# Side-chain swaps in a minibinder against an FtsK domain-containing protein

The target is an FtsK domain-containing protein from *Trichomonas vaginalis*.

Target sequence: MKIPYSECYLNSITAAIGKQNKGKTLTILKQIIIIANTSPHSHVLIYINHSGSPSDNTFESLKHLIKIPIIYLSQEEAEDYLKNFLMYKELYNTIKKQGLEDKIIDKQRDELFETLSISNFDREFLHSLIFLDDAVKSKLITNEKSYFNQLLTQCRHIQCSFFMAVQYFKALSTNIKSNLSTLFIFSGFSRQQLNVMLYQVNLPMSINELYTQYQQLGEHGKIIVDLNKGGVKFD

Starting binder: MRRRRRRRARREIRRLIRKFFRLLDYYKKNFKGKYIYVSYGGRERRYRYSDSRVFRLLRVFFRILFRLLDALDAD

This is the structural model for those sequences.
């Protein structure tokens, strides 16, 4: 079976950069829906916002299309939850790498999954989609020692994909910037701001070529930068 | 299991035990129960992500890790 979207799969780190109400959440959720509906792997969505409430107008309108389990966390809750989640992923990966799967009894494995609140999920190894929404000045992304950042730097070893919605590129740590797979840059930034973003992600494209088309974007238009393949699209 | 692979596996298991003890110390000092929301199959459920659930998770981690050390010693 062909995997239809590898960038959103393993080691996928996506950022949507745009001012308030540009459509960042919508764009990321559409990508998550595609992964959830087309991926052969079991997924869970860990959705992180300010309140931890499952009520969000954009999210509520799309929630029915998300057919994988969703865990809602506030940014305050996320640090502790992700710390536990990282330990689970490290335990699982260590057992698998050392060939010790057959030395774990079923009762202990079942207790682990129930305790992690994943007892309703497929028991096979879970791929995890972690979406930090509305990350204005979030310590999860600005503090390089946060568990969000630690999980992000290990994403290919722990089968996690990360999605972030931020207003400014500077909100992202240097570590996040150097590891991006996909970048959505919404309309409304100045030429100089766009040039700085292109330089920091080493996109080999002249600002003149890019900015001319960028200016023609509608209110919710965006640049789609594929940092793995080195391509740019306008939407 | 070959003696060299067994020795490497034990070392990695002990490394995780040390990490989980540090995590245990953190939660003894800091963690209070919270709720999380989970949505699946069109239904939303609220789970208490309490300090008892966190400590139960750590107990399960330790049980698994110590059993693995015992199994490696028996080989």
């Amino acid at each position: 079976m062909k995997i239809p979207y590898s960038e959103c799969y393993l080691n996928s780190i996506t950022a949507a950069i745009g001012k308030q109400n540009k459509g960042k959440t919508l764009t990321i959720l559409k990508q998550i829906i595609i992964i959830a509906n087309t991926s052969p792997h079991s997924h869970v969505l860990i959705y992180i916002n300010h309140s931890g409430s499952p009520s969000d107008n954009t999210f509520e309108s799309l929630k029915h299309l998300i057919k994988i389990p969703i865990i809602y966390l506030s940014q305050e809750e996320a640090e502790d939850y992700l710390k536990n989640f990282l330990m689970y992923k490290e335990l699982y990966n260590t057992i698998k790498k050392q060939g010790l799967e057959d030395k774990i009894i079923d009762k202990q494995r079942d207790e682990l999954f129930e305790t992690l609140s994943i007892s309703n999920f497929d028991r096979e190894f879970l791929h995890s989609l972690i979406f930090l929404d509305d990350a204005v000045k979030s310590k999860l992304i600005t503090n390089e020692k946060s568990y969000f950042n630690q999980l992000l730097t290990q994403c290919r070893h722990i089968q996690c994909s990360f999605f972030m919605a931020v207003q400014y590129f500077k909100a992202l740590s240097t570590n996040i910037k150097s590891n991006l797979s996909t970048l959505f840059i919404f309309s409304g930034f100045s030429r100089q701001q766009l040039n700085v973003m292109l330089y920091q992600v080493n996109l080999p494209m002249s600002i003149n070529e890019l900015y001319t088309q960028y200016q023609q974007l509608g209110e919710h238009g965006k640049i789609i930068v594929d940092l793995n393949k080195g391509g740019v699209k306008f939407d | 299991m070959r003696r060299r692979r067994r020795r490497r596996a034990r070392r990695e298991i002990r490394r995780l035990i040390r990490k989980f003890f540090r995590l245990l110390d953190y939660y003894k000092k800091n963690f209070k129960g919270k709720y999380i929301y989970v949505s699946y199959g069109g239904r939303e459920r609220r789970y208490r992500y309490s300090d008892s659930r966190v400590f139960r998770l750590l107990r399960v981690f330790f049980r698994i890790l110590f059993r693995l050390l015992d199994a490696l010693d028996a080989d």

Every structure and every verdict on binding here comes from prediction, not measurement.

## Isoleucine 13 to asparagine, leucine 16 to lysine, leucine 57 to methionine

Put simply, these three swaps are predicted to make the binder stick far less tightly. Its Leu16 originally rests against target Glu90, Leu91 and Thr94, and its Leu57 against Asn84, Thr115 and Leu116, while its Ile13 makes only glancing contact. The mutant cannot be placed reliably. Lost hydrophobic packing is a plausible cause, but no single swap can be blamed. The starting design remains the baseline.

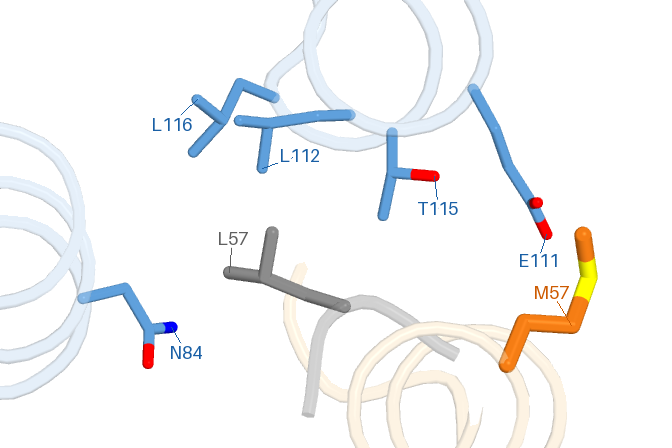
Leucine 57 to methionine, overlaid on the earlier pose, with the old side chain gray, the new orange, and target residues including Asn84, Thr115 and Leu116 blue. Only one of the repeated predictions is pictured each time, with dashes for its possible hydrogen bonds; the discussion ignores those that don't recur across predictions.

## Leucine 68 to tryptophan

The tryptophan mutant is dropped, with weaker predicted binding. Binder Leu68 nestles against target Ile95, Leu100 and Lys103. The mutant has no dependable pose, but the bulky indole may simply not fit this patch.

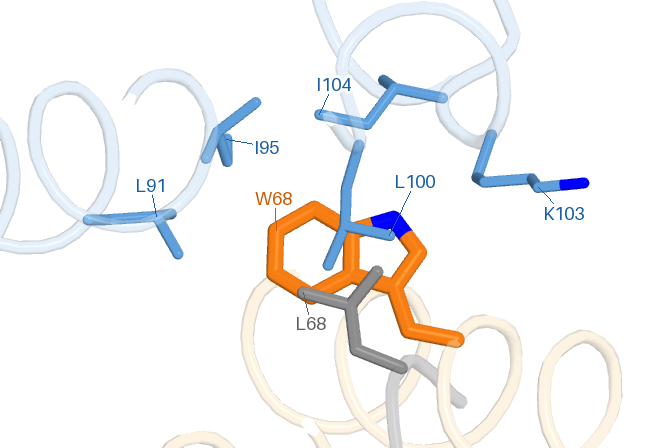
Leucine 68 to tryptophan, beside target Ile95, Leu100 and Lys103.

## Leucine 68 to glutamate

Relative to the baseline, glutamate here makes the predicted interaction far weaker. The binder's placement is again uncertain. Although target Lys103 offers an opposite charge, burying a carboxylate beside Ile95 and Leu100 probably costs too much.

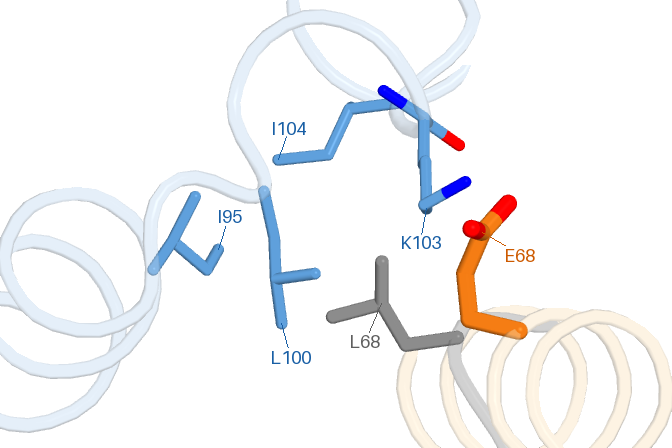
Leucine 68 to glutamate, overlaid on the earlier pose near target Ile95, Leu100 and Lys103.

## Isoleucine 64 to asparagine

This swap is expected to loosen the binder's hold. Its Ile64 lies against target Leu91 and Gln108, and the mutant yields no trustworthy pose. A polar amide is presumably a poor partner for that leucine.

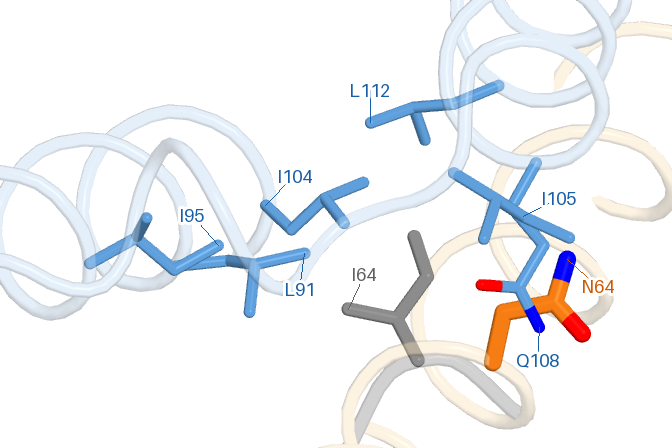
Isoleucine 64 to asparagine, overlaid on the earlier pose near target Leu91 and Gln108.

## Valine 60 to alanine

The alanine mutant is a keeper: it is predicted to bind better and becomes the baseline. Binder Val60 presses against target Glu111 and Leu112, whereas alanine only grazes Tyr88 and Glu111. Elsewhere, binder Arg8 gains contact with target Gln98, while binder Phe31, Tyr49 and Arg53 lose contacts. The smaller side chain may let the second helix settle differently.

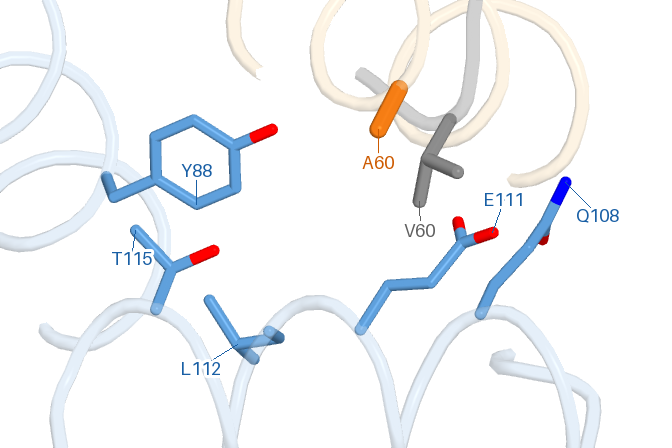
Valine 60 to alanine, beside target Tyr88, Glu111 and Leu112.

## Alanine 71 to glutamate

Relative to the new baseline, this swap makes the modelled interaction far weaker. Glutamate keeps alanine's contact with target Lys103 and adds a salt bridge to it. However, binder Arg8, Leu16 and Arg67 lose their respective contacts with target Gln98, Glu90 and Gln108, which may outweigh the new charge pair.

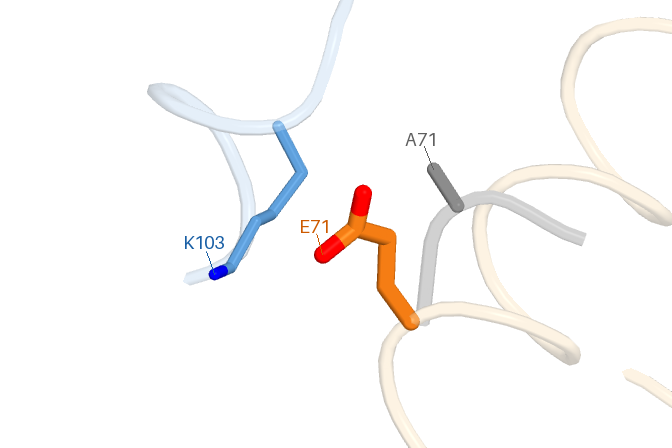
Alanine 71 to glutamate, beside target Lys103.

## Arginine 63 to lysine

Put simply, lysine here is predicted to make the binder stick much less tightly. Its Arg63 forms a backbone hydrogen bond to target Gln108, while lysine merely brushes Gln108 and Glu111. Binder Arg67 also loses its packing against Gln108. Positive charge alone seems insufficient to maintain this arrangement.

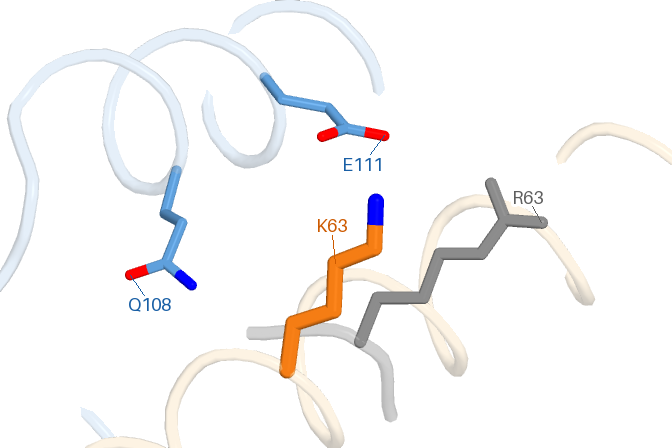
Arginine 63 to lysine, beside target Gln108 and Glu111.

## Alanine 9 to isoleucine, isoleucine 13 to valine, leucine 72 to asparagine

This triple mutant is dropped, with far worse predicted binding. In the baseline, binder Ala9 meets target Gln98 and Leu100; binder Ile13 also meets Leu100, which binder Leu72 scarcely reaches. Crowding at position 9 is conceivable, but the mutant's pose is unresolved and the three effects cannot be separated.

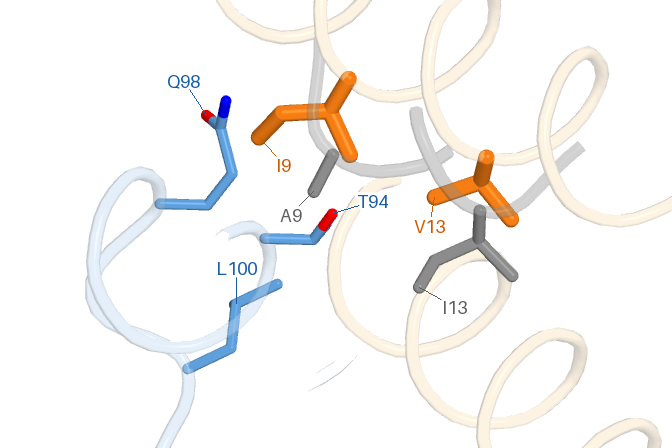
Alanine 9 to isoleucine and isoleucine 13 to valine, beside target Thr94, Gln98 and Leu100.

## Leucine 58 to phenylalanine

Compared with the baseline, this swap weakens the computed interaction. Leucine only skims target Asn84, whereas phenylalanine packs against Met87. Among other shifts, binder Lys19 loses its contact with Met87, and binder Arg8 leaves target Gln98. The ring may displace existing packing instead of adding to it.

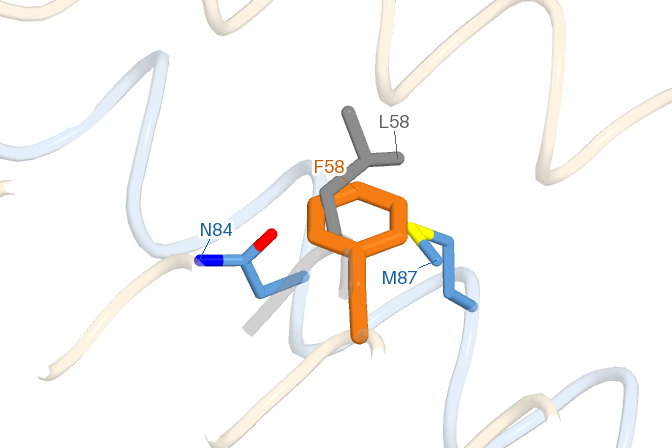
Leucine 58 to phenylalanine, beside target Asn84 and Met87.

## Lysine 19 to histidine

Histidine here is expected to make the binder hold far less tightly. Both side chains touch target Met87, but lysine's salt bridge with target Glu90 gives way to a hydrogen bond. Shorter and mostly neutral, histidine probably complements that acid less well.

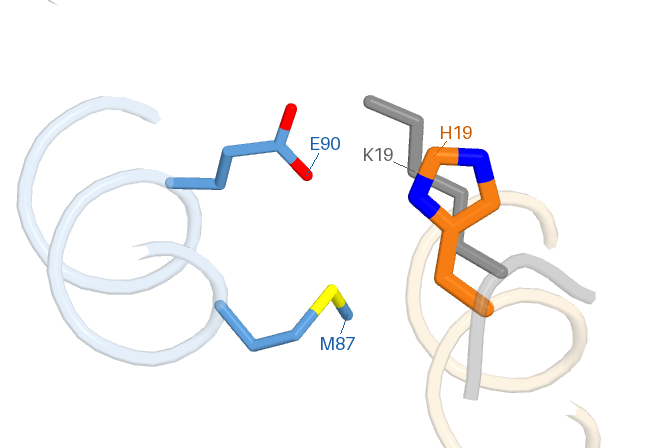
Lysine 19 to histidine, beside target Met87 and Glu90.

## Leucine 68 to methionine

The methionine mutant is discarded, as its predicted binding is far worse. In this baseline, binder Leu68 contacts target Ile95, Lys103 and Ile104; with methionine, no reliable pose emerges. Hydrophobicity alone appears insufficient, and the patch may prefer a compact, branched side chain to a flexible one.

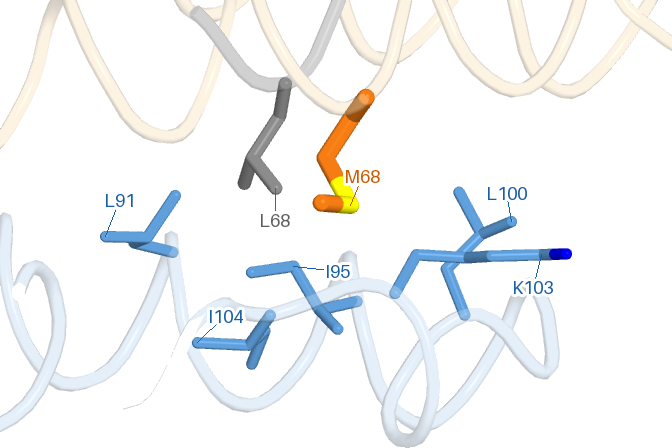
Leucine 68 to methionine, beside target Ile95, Lys103 and Ile104.

## Asparagine 30 to arginine

Relative to the baseline, this swap makes the predicted interaction stronger. Binder Asn30 has no lasting contact with the target, but arginine lies against target Asp80 and forms a salt bridge with it. Its reach and charge likely explain the gain, which comes without lost contacts elsewhere. Arg30 joins Ala60 in the baseline.

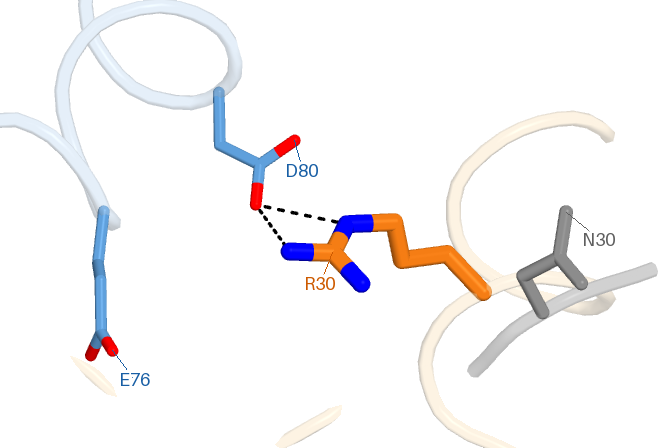
Asparagine 30 to arginine, beside target Glu76 and Asp80.

## Alanine 71 to glutamate, with Arg30 present

On the updated baseline, this swap is predicted to make the binder stick far less tightly. Glutamate touches target Lys103 as alanine does, this time without a salt bridge. The contacts do not explain so large a loss.

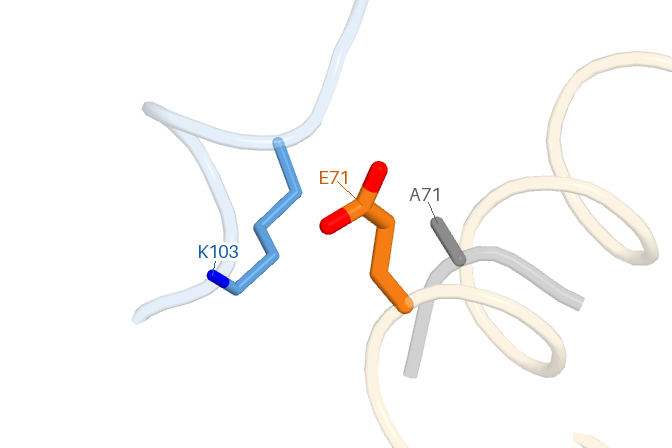
Alanine 71 to glutamate, next to target Lys103.

## Arginine 5 to phenylalanine, phenylalanine 20 to serine, leucine 68 to isoleucine

This triple mutant is a keeper, with better predicted binding, and all three swaps enter the baseline. Before and after, binder positions 5 and 20 only graze target Gln98 and Met87, respectively. Binder Ile68 retains target Ile95, Lys103 and Ile104 but gives up Leu100.

Elsewhere, binder Val54 gains a backbone hydrogen bond to target Asn84, and binder Leu65 packs against target Leu91. Binder Lys19 loses its packing against target Glu90 but keeps the salt bridge. The helices may sit more favorably, though no one swap can take the credit.

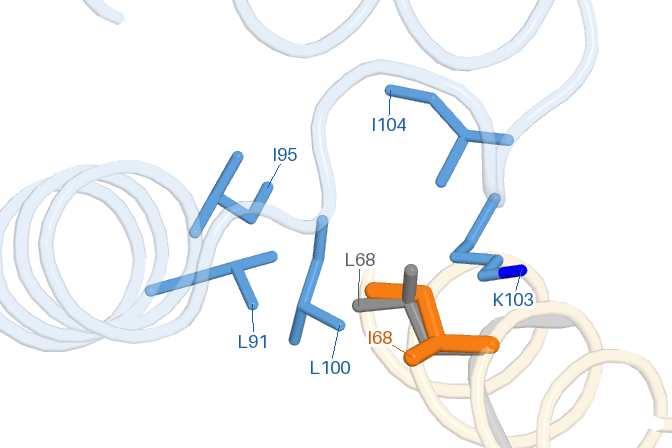
Leucine 68 to isoleucine, beside target Ile95, Leu100, Lys103 and Ile104.

## Lysine 19 to glutamate

Against this baseline, the charge reversal makes the modelled interaction far weaker. The mutant cannot be positioned with confidence. Binder Lys19 pairs with target Glu90, so an acid here probably turns attraction into repulsion.

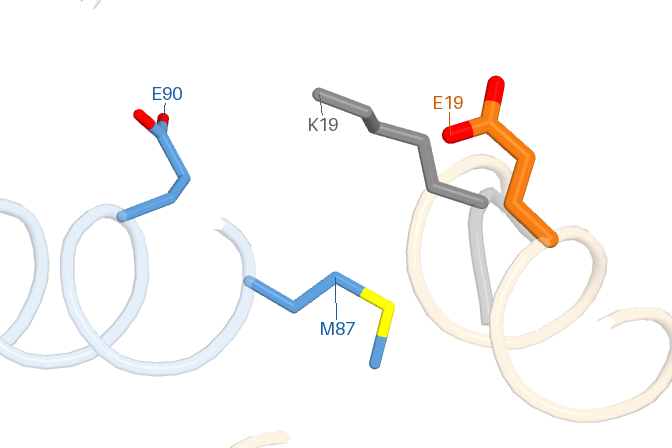
Lysine 19 to glutamate, beside target Met87 and Glu90.

## Leucine 57 to isoleucine

Put simply, this swap is predicted to loosen binding greatly. Binder Leu57 fits against target Tyr81, Asn84 and Thr115. Isoleucine keeps the backbone hydrogen bond to target Tyr88 but packs against that residue alone. Branching closer to the backbone may prevent it from filling the same space.

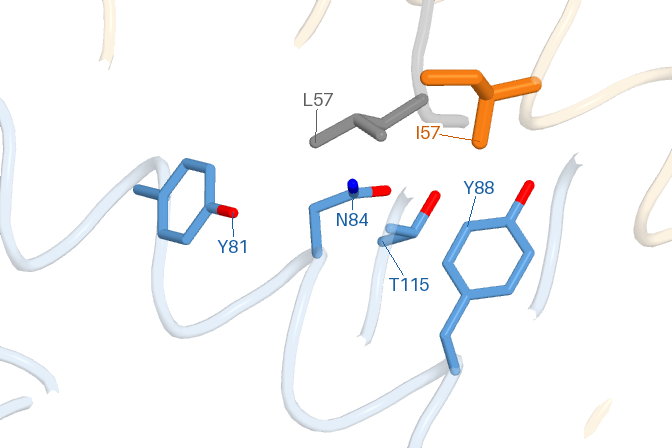
Leucine 57 to isoleucine, beside target Tyr81, Asn84, Tyr88 and Thr115.

## The final design and what the target favors

The best design carries arginine 5 to phenylalanine, phenylalanine 20 to serine, asparagine 30 to arginine, valine 60 to alanine and leucine 68 to isoleucine. Its predicted binding is far better than the starting binder's, and its interface is modelled with confidence.

Final binder: MRRRFRRRARREIRRLIRKSFRLLDYYKKRFKGKYIYVSYGGRERRYRYSDSRVFRLLRAFFRILFRILDALDAD

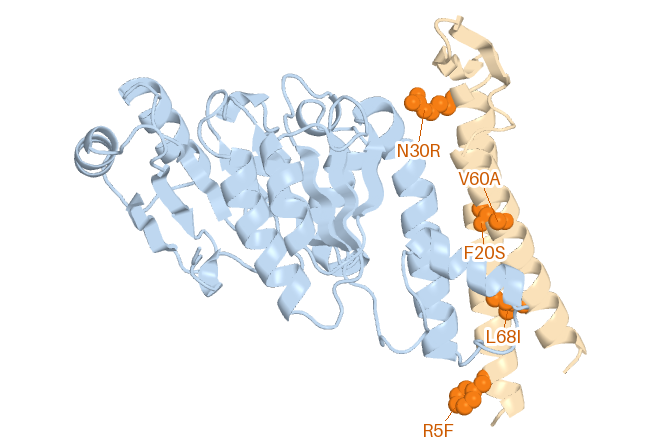
The final complex, with the target pale blue, the binder pale orange and side chains that differ from the start as orange spheres.

The predictions favor a closely fitted hydrophobic face on the binder's second helix. Its Leu57 meets target Tyr81 and Thr115, its Phe61 covers target Met87, Tyr88 and Leu91, and its Ile64 and Leu65 also converge on Leu91. Binder position 68 suits leucine or isoleucine against target Ile95 and Ile104, while alanine is preferred at binder positions 60 and 71.

Around this face, the predictions favor specific polar partners: binder Lys19 for target Glu90, binder Arg30 for target Asp80, and binder Arg63 for target Gln108. The binder's Tyr26 and Tyr27 add hydrogen bonds around Asp80, although neither is tested by a swap.

They disfavor tryptophan, glutamate or methionine at binder position 68, asparagine at 64, phenylalanine at 58, glutamate at 71 and loss of the positive charge at 19. Even swaps that look conservative, such as isoleucine at 57 or lysine at 63, carry a large predicted cost.